Mutating a minibinder against an Actinomycetes methyltransferase

The surface this binder covers belongs to a class I SAM-dependent methyltransferase from Actinomycetes. It includes strands and neighbouring loops, where nonpolar side chains lie among charged ones. The binder is a helical minibinder of 74 residues.

Target sequence: MTWNGDEYQARFDRIAAEGGDVHGEAALVRSFAPATVLDAGCGTGRVAIELARHEIAVVGVDVDEAMLATARRRAPQIRWHRHDLAGLDLGLLFDVVVMAGNVPLFTAPGTEAALVAGVAGHVRPGGRLVAGFSLDRGYTLADYDAHCRAAGLALEARYATWSRAPFADGDYAVSVHRKP

Starting binder: MSLERQIDVLKTQLEIEKKHLAFLQQRVRRAEEDGLPSDELRAQVAEDKEVIAELKTAIVTIGRELRDAQREAQ

Predicted complex (target, then binder):
Amino acid sequence: MTWNGDEYQARFDRIAAEGGDVHGEAALVRSFAPATVLDAGCGTGRVAIELARHEIAVVGVDVDEAMLATARRRAPQIRWHRHDLAGLDLGLLFDVVVMAGNVPLFTAPGTEAALVAGVAGHVRPGGRLVAGFSLDRGYTLADYDAHCRAAGLALEARYATWSRAPFADGDYAVSVHRKP
Amino acid sequence: MSLERQIDVLKTQLEIEKKHLAFLQQRVRRAEEDGLPSDELRAQVAEDKEVIAELKTAIVTIGRELRDAQREAQ
């Protein structure tokens, strides 16, 4: 059975209809008051679309054309780009770059450093890279922090959730790195 | 949602698209001046040209929306 972006988006729509919170990522990103955001690994555009509803200029990038087909139908006014994040070079800098869907876990093993370098290269001086991912799949926070540091970013904050719950020994982290 | 904020977002979007366009145009010019020495570079140029065309269309559309919003604010 082949998944498409419409089927993927329908799951989030059901969660929202059942009272679930599907916009915690956008709320955290908005707390930095960005004018511009890159949604790196944007999927069907769930986060990018919510950010754009709050008067932020957003660019979405994903490698999955089926996900982007849904994103383009939902919000044709947003700029959607099909690219691998490893080696990404748009020639642009953003106030915030966000990876909101376990993005580092979906790259080929051994390419995580290149993915982080690609997205980090789009963070303006004084800007932020924000990422949330599960910790039970072998890519550790120590690895992620080392990759961010190699890309010129420093850890600013870490939470257990997109709503800033304190980080402890959990299996999920939301990390904020800043470019000096 | 104020019209002033909508205008600011459209200006920002337009600047993003124009910067992206200029970057890709420069990258294509550089690659073609180098003679397109590899299949990888030729594929990159072909993809960049497709994105350039999309950006030109987007810039026209956003520019029109910006002018319309500015007129409404007067």

Every structure here is modelled, and every verdict on binding is a prediction drawn from those models, not a measurement.

At the start, the binder's first helix runs from target E55, past A57, to the target loop spanning D89 to L92. Its second helix meets target R79 and H81. Each round mutates the best binder so far, called the parent, and is compared with it.

Q: How would you describe the impact of F23->N + R27->F on binding?

A: Strongly negative, the prediction says. On the first helix, F23 rests against target D89, L90 and G91, while R27 only grazes D89. The variant cannot be placed reliably on the target. Trading a broad ring for a small polar amide may cost that loop packing, though the two mutations are not separated.

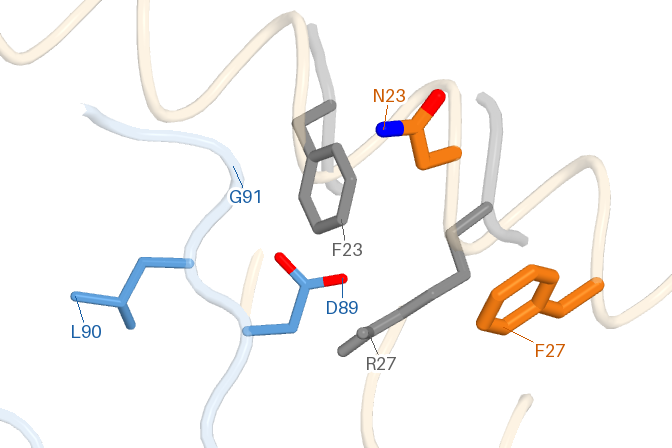
F23->N + R27->F overlaid on the parent's pose near target D89, L90 and G91, with old side chains gray, new ones orange and target residues blue. In every panel, a dashed line is a polar contact in that particular model; the text follows the consensus of the predictions, so the two can differ.

Q: Judge the V9->G + F23->L variant: does binding to the target drop?

A: Yes, predicted binding drops steeply, and no dependable pose emerges. In the parent, V9 on the first helix leans on target E55. Glycine removes that side chain and tends to destabilise helices, while leucine lacks the flat face that F23 offers the target loop. Either could be responsible.

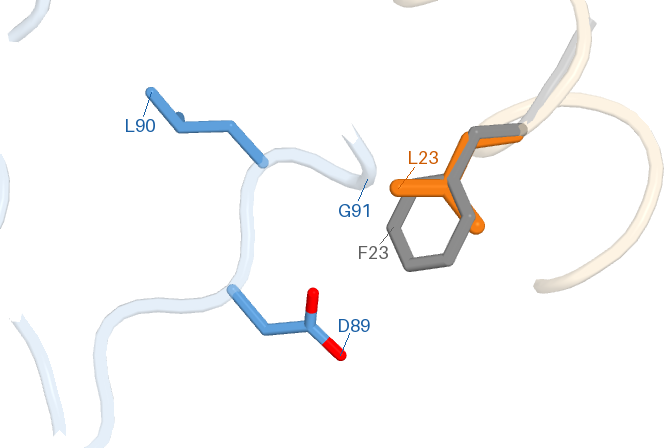
F23->L overlaid on the parent's pose beside target D89, L90 and G91.

Q: Say what V9->I + I16->V does to the interaction with the target.

A: It greatly loosens the modelled interaction, leaving the binder's placement uncertain. I16, midway along the first helix, lies against target T36 and L92. The shorter valine may fail to reach them, but the added bulk at position 9, beside target E55, could also matter.

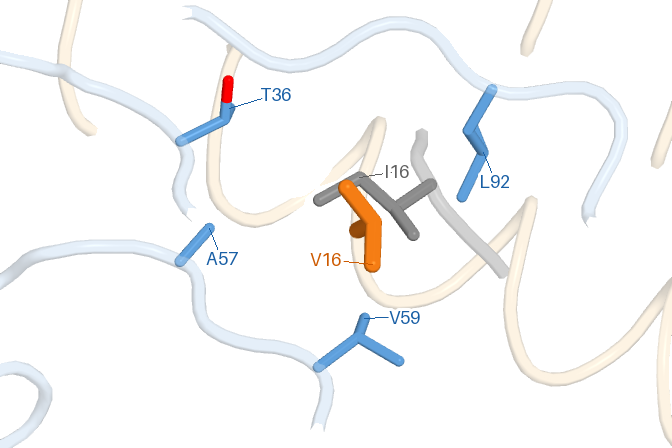
I16->V with target T36, A57, V59 and L92.

Q: Categorise V9->I + L55->D: affinity-enhancing, affinity-reducing, or affinity-neutral.

A: Affinity-enhancing by a large predicted margin, and this variant becomes the parent. I9 touches target E55 as valine did. On the second helix, D55 replaces leucine's packing against target R79 with a salt bridge, a plausible gain beside a positive side chain.

The binder also shifts. Its M1 and Q6 reach target F12, and Q6 hydrogen-bonds to target Q9. Meanwhile Q13 eases off target A57, and E17 and E54 lose packing and a salt bridge, respectively, with target R79. Neither mutation can take sole credit.

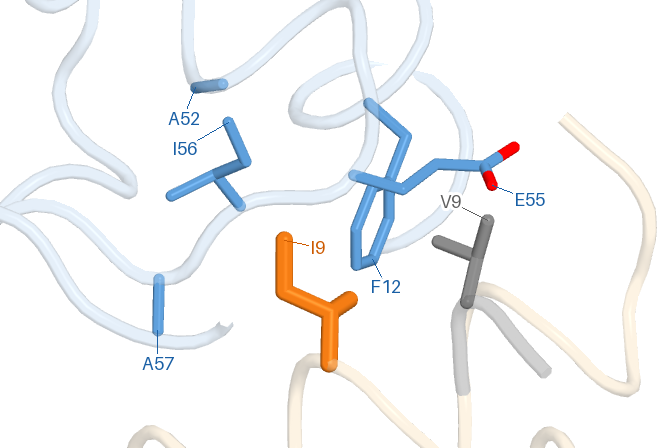
V9->I near target F12, E55 and A57, with the old binder overlaid on the new pose.

Q: Does R27->Y impair binding of this binder to the target?

A: Yes, binding is predicted to be badly impaired, with no trustworthy pose. R27 only brushes target D89, so direct contact hardly explains the size of the loss. Longer-range attraction between arginine and aspartate, which tyrosine cannot supply, may contribute.

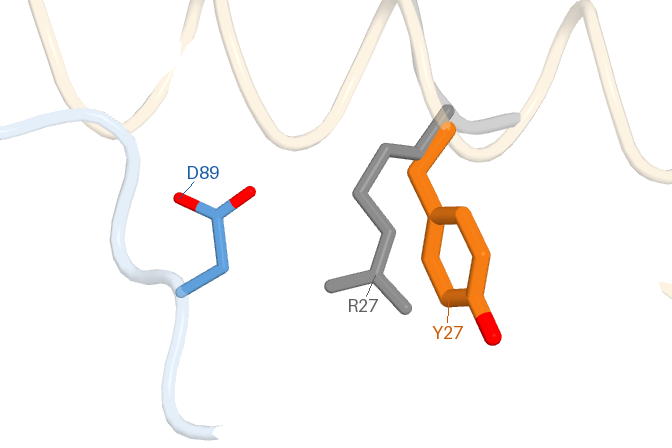
R27->Y overlaid on the parent's pose beside target D89.

Q: Quick question: does I9->P + A58->M make the binder bind the target better?

A: No, it is expected to bind far worse. P9 still touches target E55, but proline lacks the backbone hydrogen that a helix relies on. On the second helix, A58 sits against target Y8, whereas the longer methionine finds no lasting partner. The binder moves, bringing H20 against target H81 but pulling M1 and Q6 from target F12 and Q9.

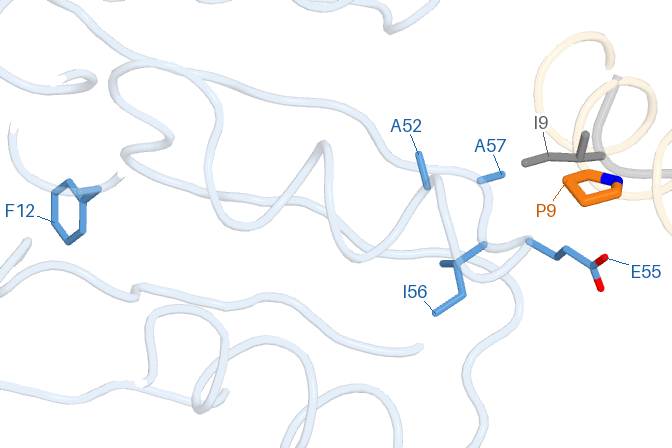
I9->P with target F12, E55 and A57.

Q: How would you describe the impact of R27->H on binding?

A: Negative, going by the prediction. The shorter, mostly neutral histidine loses arginine's faint touch on target D89. The pose shifts, and M1 and Q6 again let go of target F12 and Q9. Together with the tyrosine result, this suggests that arginine's charge or reach is useful.

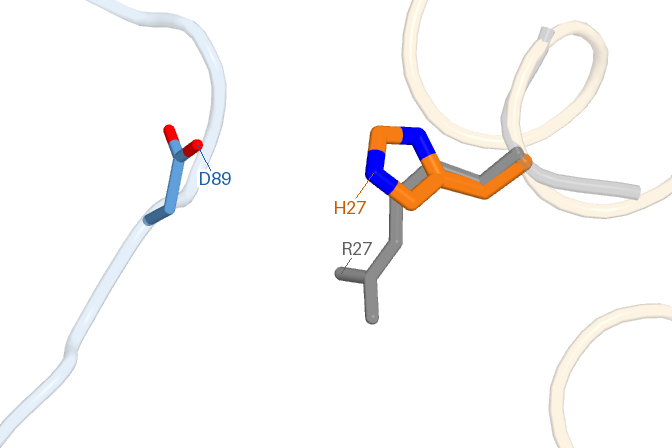
R27->H beside target D89.

Q: Judge the R5->I + V60->T variant: does binding to the target drop?

A: Yes, computed binding falls sharply, and the model settles on no clear pose. R5, early in the first helix, lies against target E55 and forms a salt bridge that isoleucine cannot make. V60 on the second helix has no regular target contact, so the lost bridge is the likelier cause, though an effect on the fold remains possible.

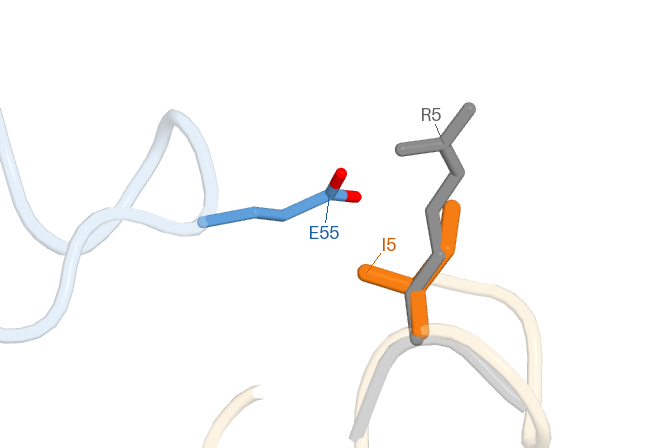
R5->I overlaid on the parent's pose beside target E55.

Q: Say what I9->V + Q13->M does to the interaction with the target.

A: It tightens the predicted interaction, and both mutations pass into the parent. Position 9 returns to valine and stays against target E55. A turn further along, Q13 only skims target A57, Q77 and R79, whereas M13 settles onto A57. A flexible nonpolar chain plausibly suits that methyl group, although the mutations act together here. As the binder shifts, E47 meets target R79, while M1 and Q6 leave target F12 and Q9.

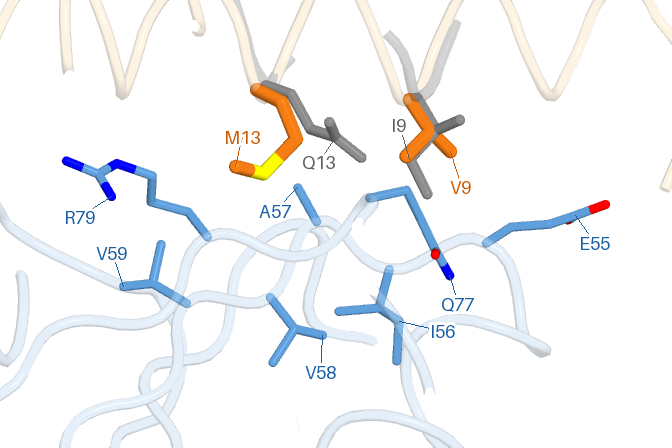
I9->V + Q13->M with target E55, A57, Q77 and R79.

Q: Categorise V9->W: affinity-enhancing, affinity-reducing, or affinity-neutral.

A: Affinity-enhancing in the model, so W9 is carried forward. Valine reaches only target E55. Tryptophan spreads across target F12, A52, E55, A57, Q77 and I78, and hydrogen-bonds to the backbone of I56. Its large ring, which carries an NH donor, appears to fill space that valine leaves empty. The pose adjusts, returning M1 and Q6 to target F12 and Q6 to target Q9, while E47 slips from target R79.

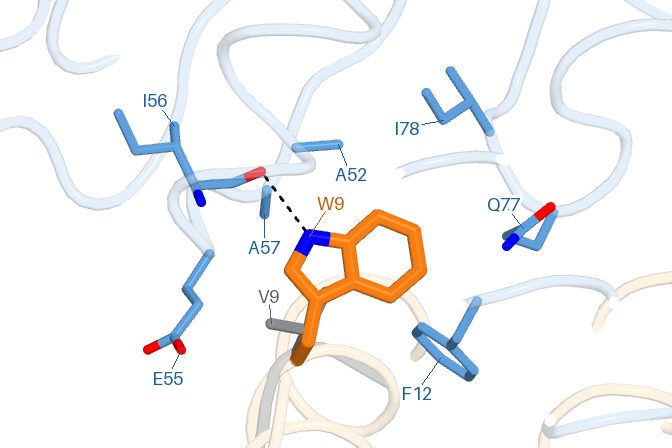
V9->W among target F12, A52, E55, I56 and I78, with the old binder overlaid on the new pose.

Q: Does M13->R impair binding of this binder to the target?

A: Yes, predicted binding is severely impaired. Methionine's packing against target A57 and R79 gives way to a hydrogen bond with the backbone of target Q77. I16 gains target T36, but W9 loses target I78. The new bond probably cannot repay both the lost packing and a positive charge placed near target R79.

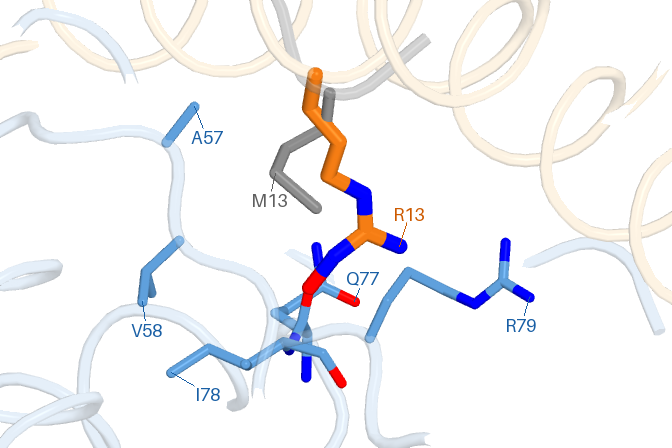
M13->R with target A57, Q77, I78 and R79.

Q: Quick question: does R5->E + W9->V make the binder bind the target better?

A: No, it is computed to bind much worse. E5 still touches target E55, but like charges now stand where the salt bridge was. V9 keeps only target E55 out of tryptophan's broad footprint, and the shifted binder loses its hold on target F12 and Q9 through M1 and Q6. Both mutations probably hurt.

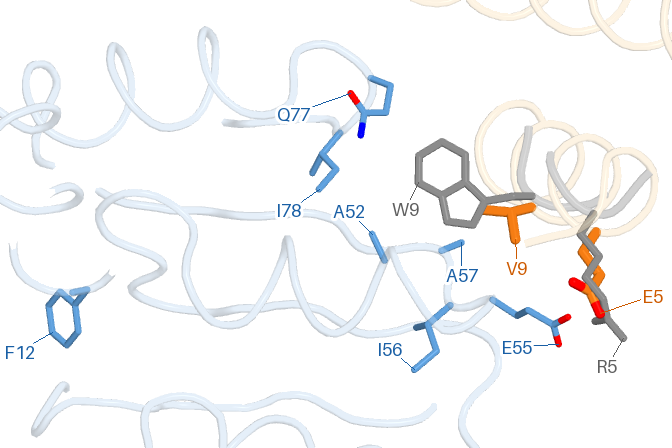
R5->E + W9->V with target F12, E55, I56 and I78.

Q: How would you describe the impact of R5->N + A58->K on binding?

A: Negative, as modelled. N5 stays against target E55, with a neutral hydrogen bond replacing the salt bridge. K58 gives up alanine's contact with target Y8 and scarcely reaches target Q77. H20 gains target H81, while M1 and Q6 part from target F12 and Q9. Weaker charge pairing and poorer fit may each contribute.

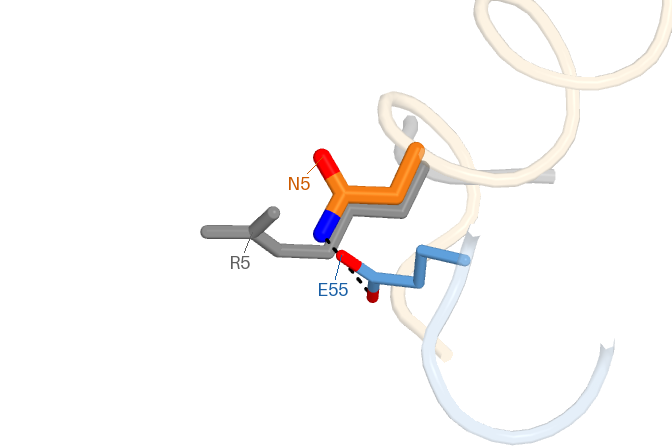
R5->N beside target E55.

Q: Judge the E47->D + E65->N variant: does binding to the target drop?

A: No, predicted binding holds about steady, and the parent is kept. On the second helix, E47 is only just in reach of target R79, while E65 touches target G5 and hydrogen-bonds to its backbone. Neither shorter replacement keeps a stable contact, which suggests that these interactions add little.

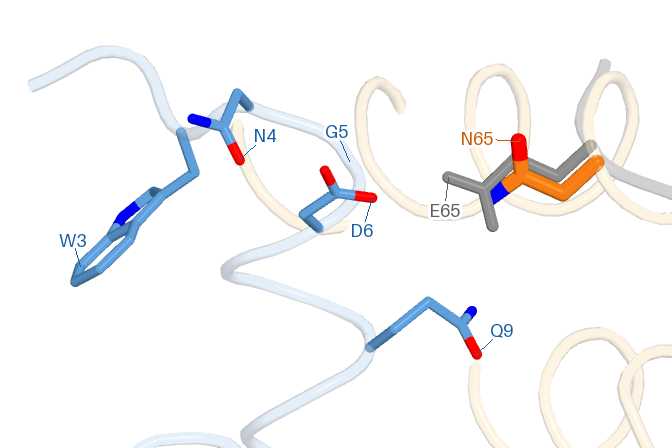
E65->N near target N4, G5 and D6.

Q: Say what M1->S + I62->Y does to the interaction with the target.

A: It loosens the computed interaction. At the binder's tip, S1 trades methionine's packing against target F12 and E55 for hydrogen bonds to target Q9 and E55. On the second helix, Y62 keeps isoleucine's partner, target Y8, and adds W3, N4 and G5, hydrogen-bonding to the backbones of the last two.

Elsewhere, W9 swaps target I78 for I56, I16 gains target T36, and L10 leaves target F12. Reduced nonpolar cover on F12 may outweigh the additions, but the contacts do not settle it.

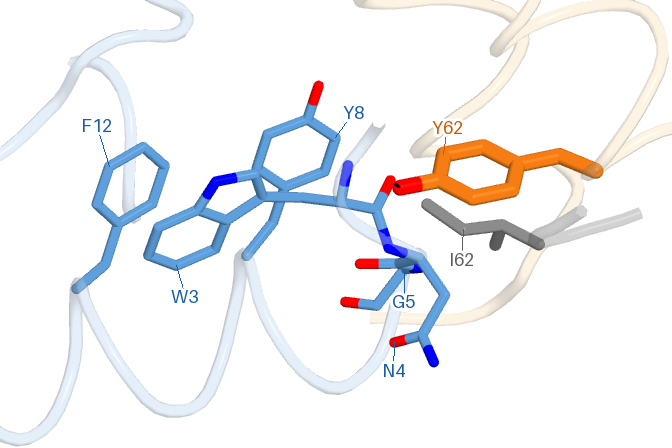
I62->Y with target W3, N4, G5 and Y8.

Q: Categorise F23->K: affinity-enhancing, affinity-reducing, or affinity-neutral.

A: Affinity-reducing, and heavily so in the prediction. The ring's contacts with target D89, L90 and G91 vanish, lysine finds no steady partner despite the acidic D89, and the binder takes a different pose. This lone mutation supports the inference that the loop prefers an aromatic face, in keeping with the earlier asparagine and leucine variants.

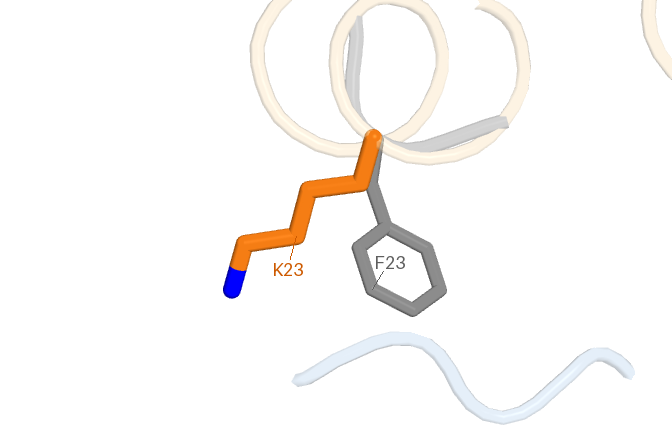
F23->K, with the old binder overlaid on the new pose.

The best design overall carries V9->W + Q13->M + L55->D and is predicted to bind far better than the start, with a confidently modelled interface.

Final binder: MSLERQIDWLKTMLEIEKKHLAFLQQRVRRAEEDGLPSDELRAQVAEDKEVIAEDKTAIVTIGRELRDAQREAQ

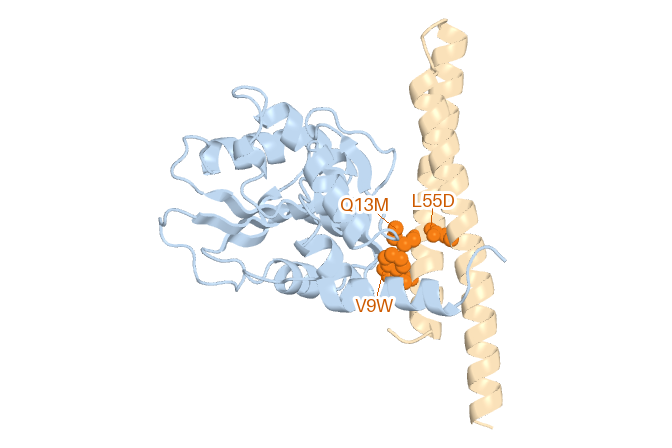
The whole final complex, with the target pale blue, the binder pale orange and side chains that differ from the start as orange spheres.

For this target, the predictions favor a first helix with two aromatic anchors: tryptophan at position 9, among target F12, A52 and I78, and phenylalanine at 23, on the loop from target D89 to G91. Between them they favor nonpolar side chains, with M13 on target A57 and, less certainly, I16 on target L92. Arginine appears best among the residues tried at 5, opposite target E55, and at 27, near target D89.

On the second helix, the models favor an acidic side chain near target R79 and a small one at 58 against target Y8, though both lessons come from paired mutations. In the final model it is binder D48, rather than D55, that bridges to R79. The changes to avoid are a positive charge at 13, a negative charge at 5, helix breakers at 9 and loss of the ring at 23. Extra hydrogen bonds bring no predicted gain in the variants that give up methionine packing to make them.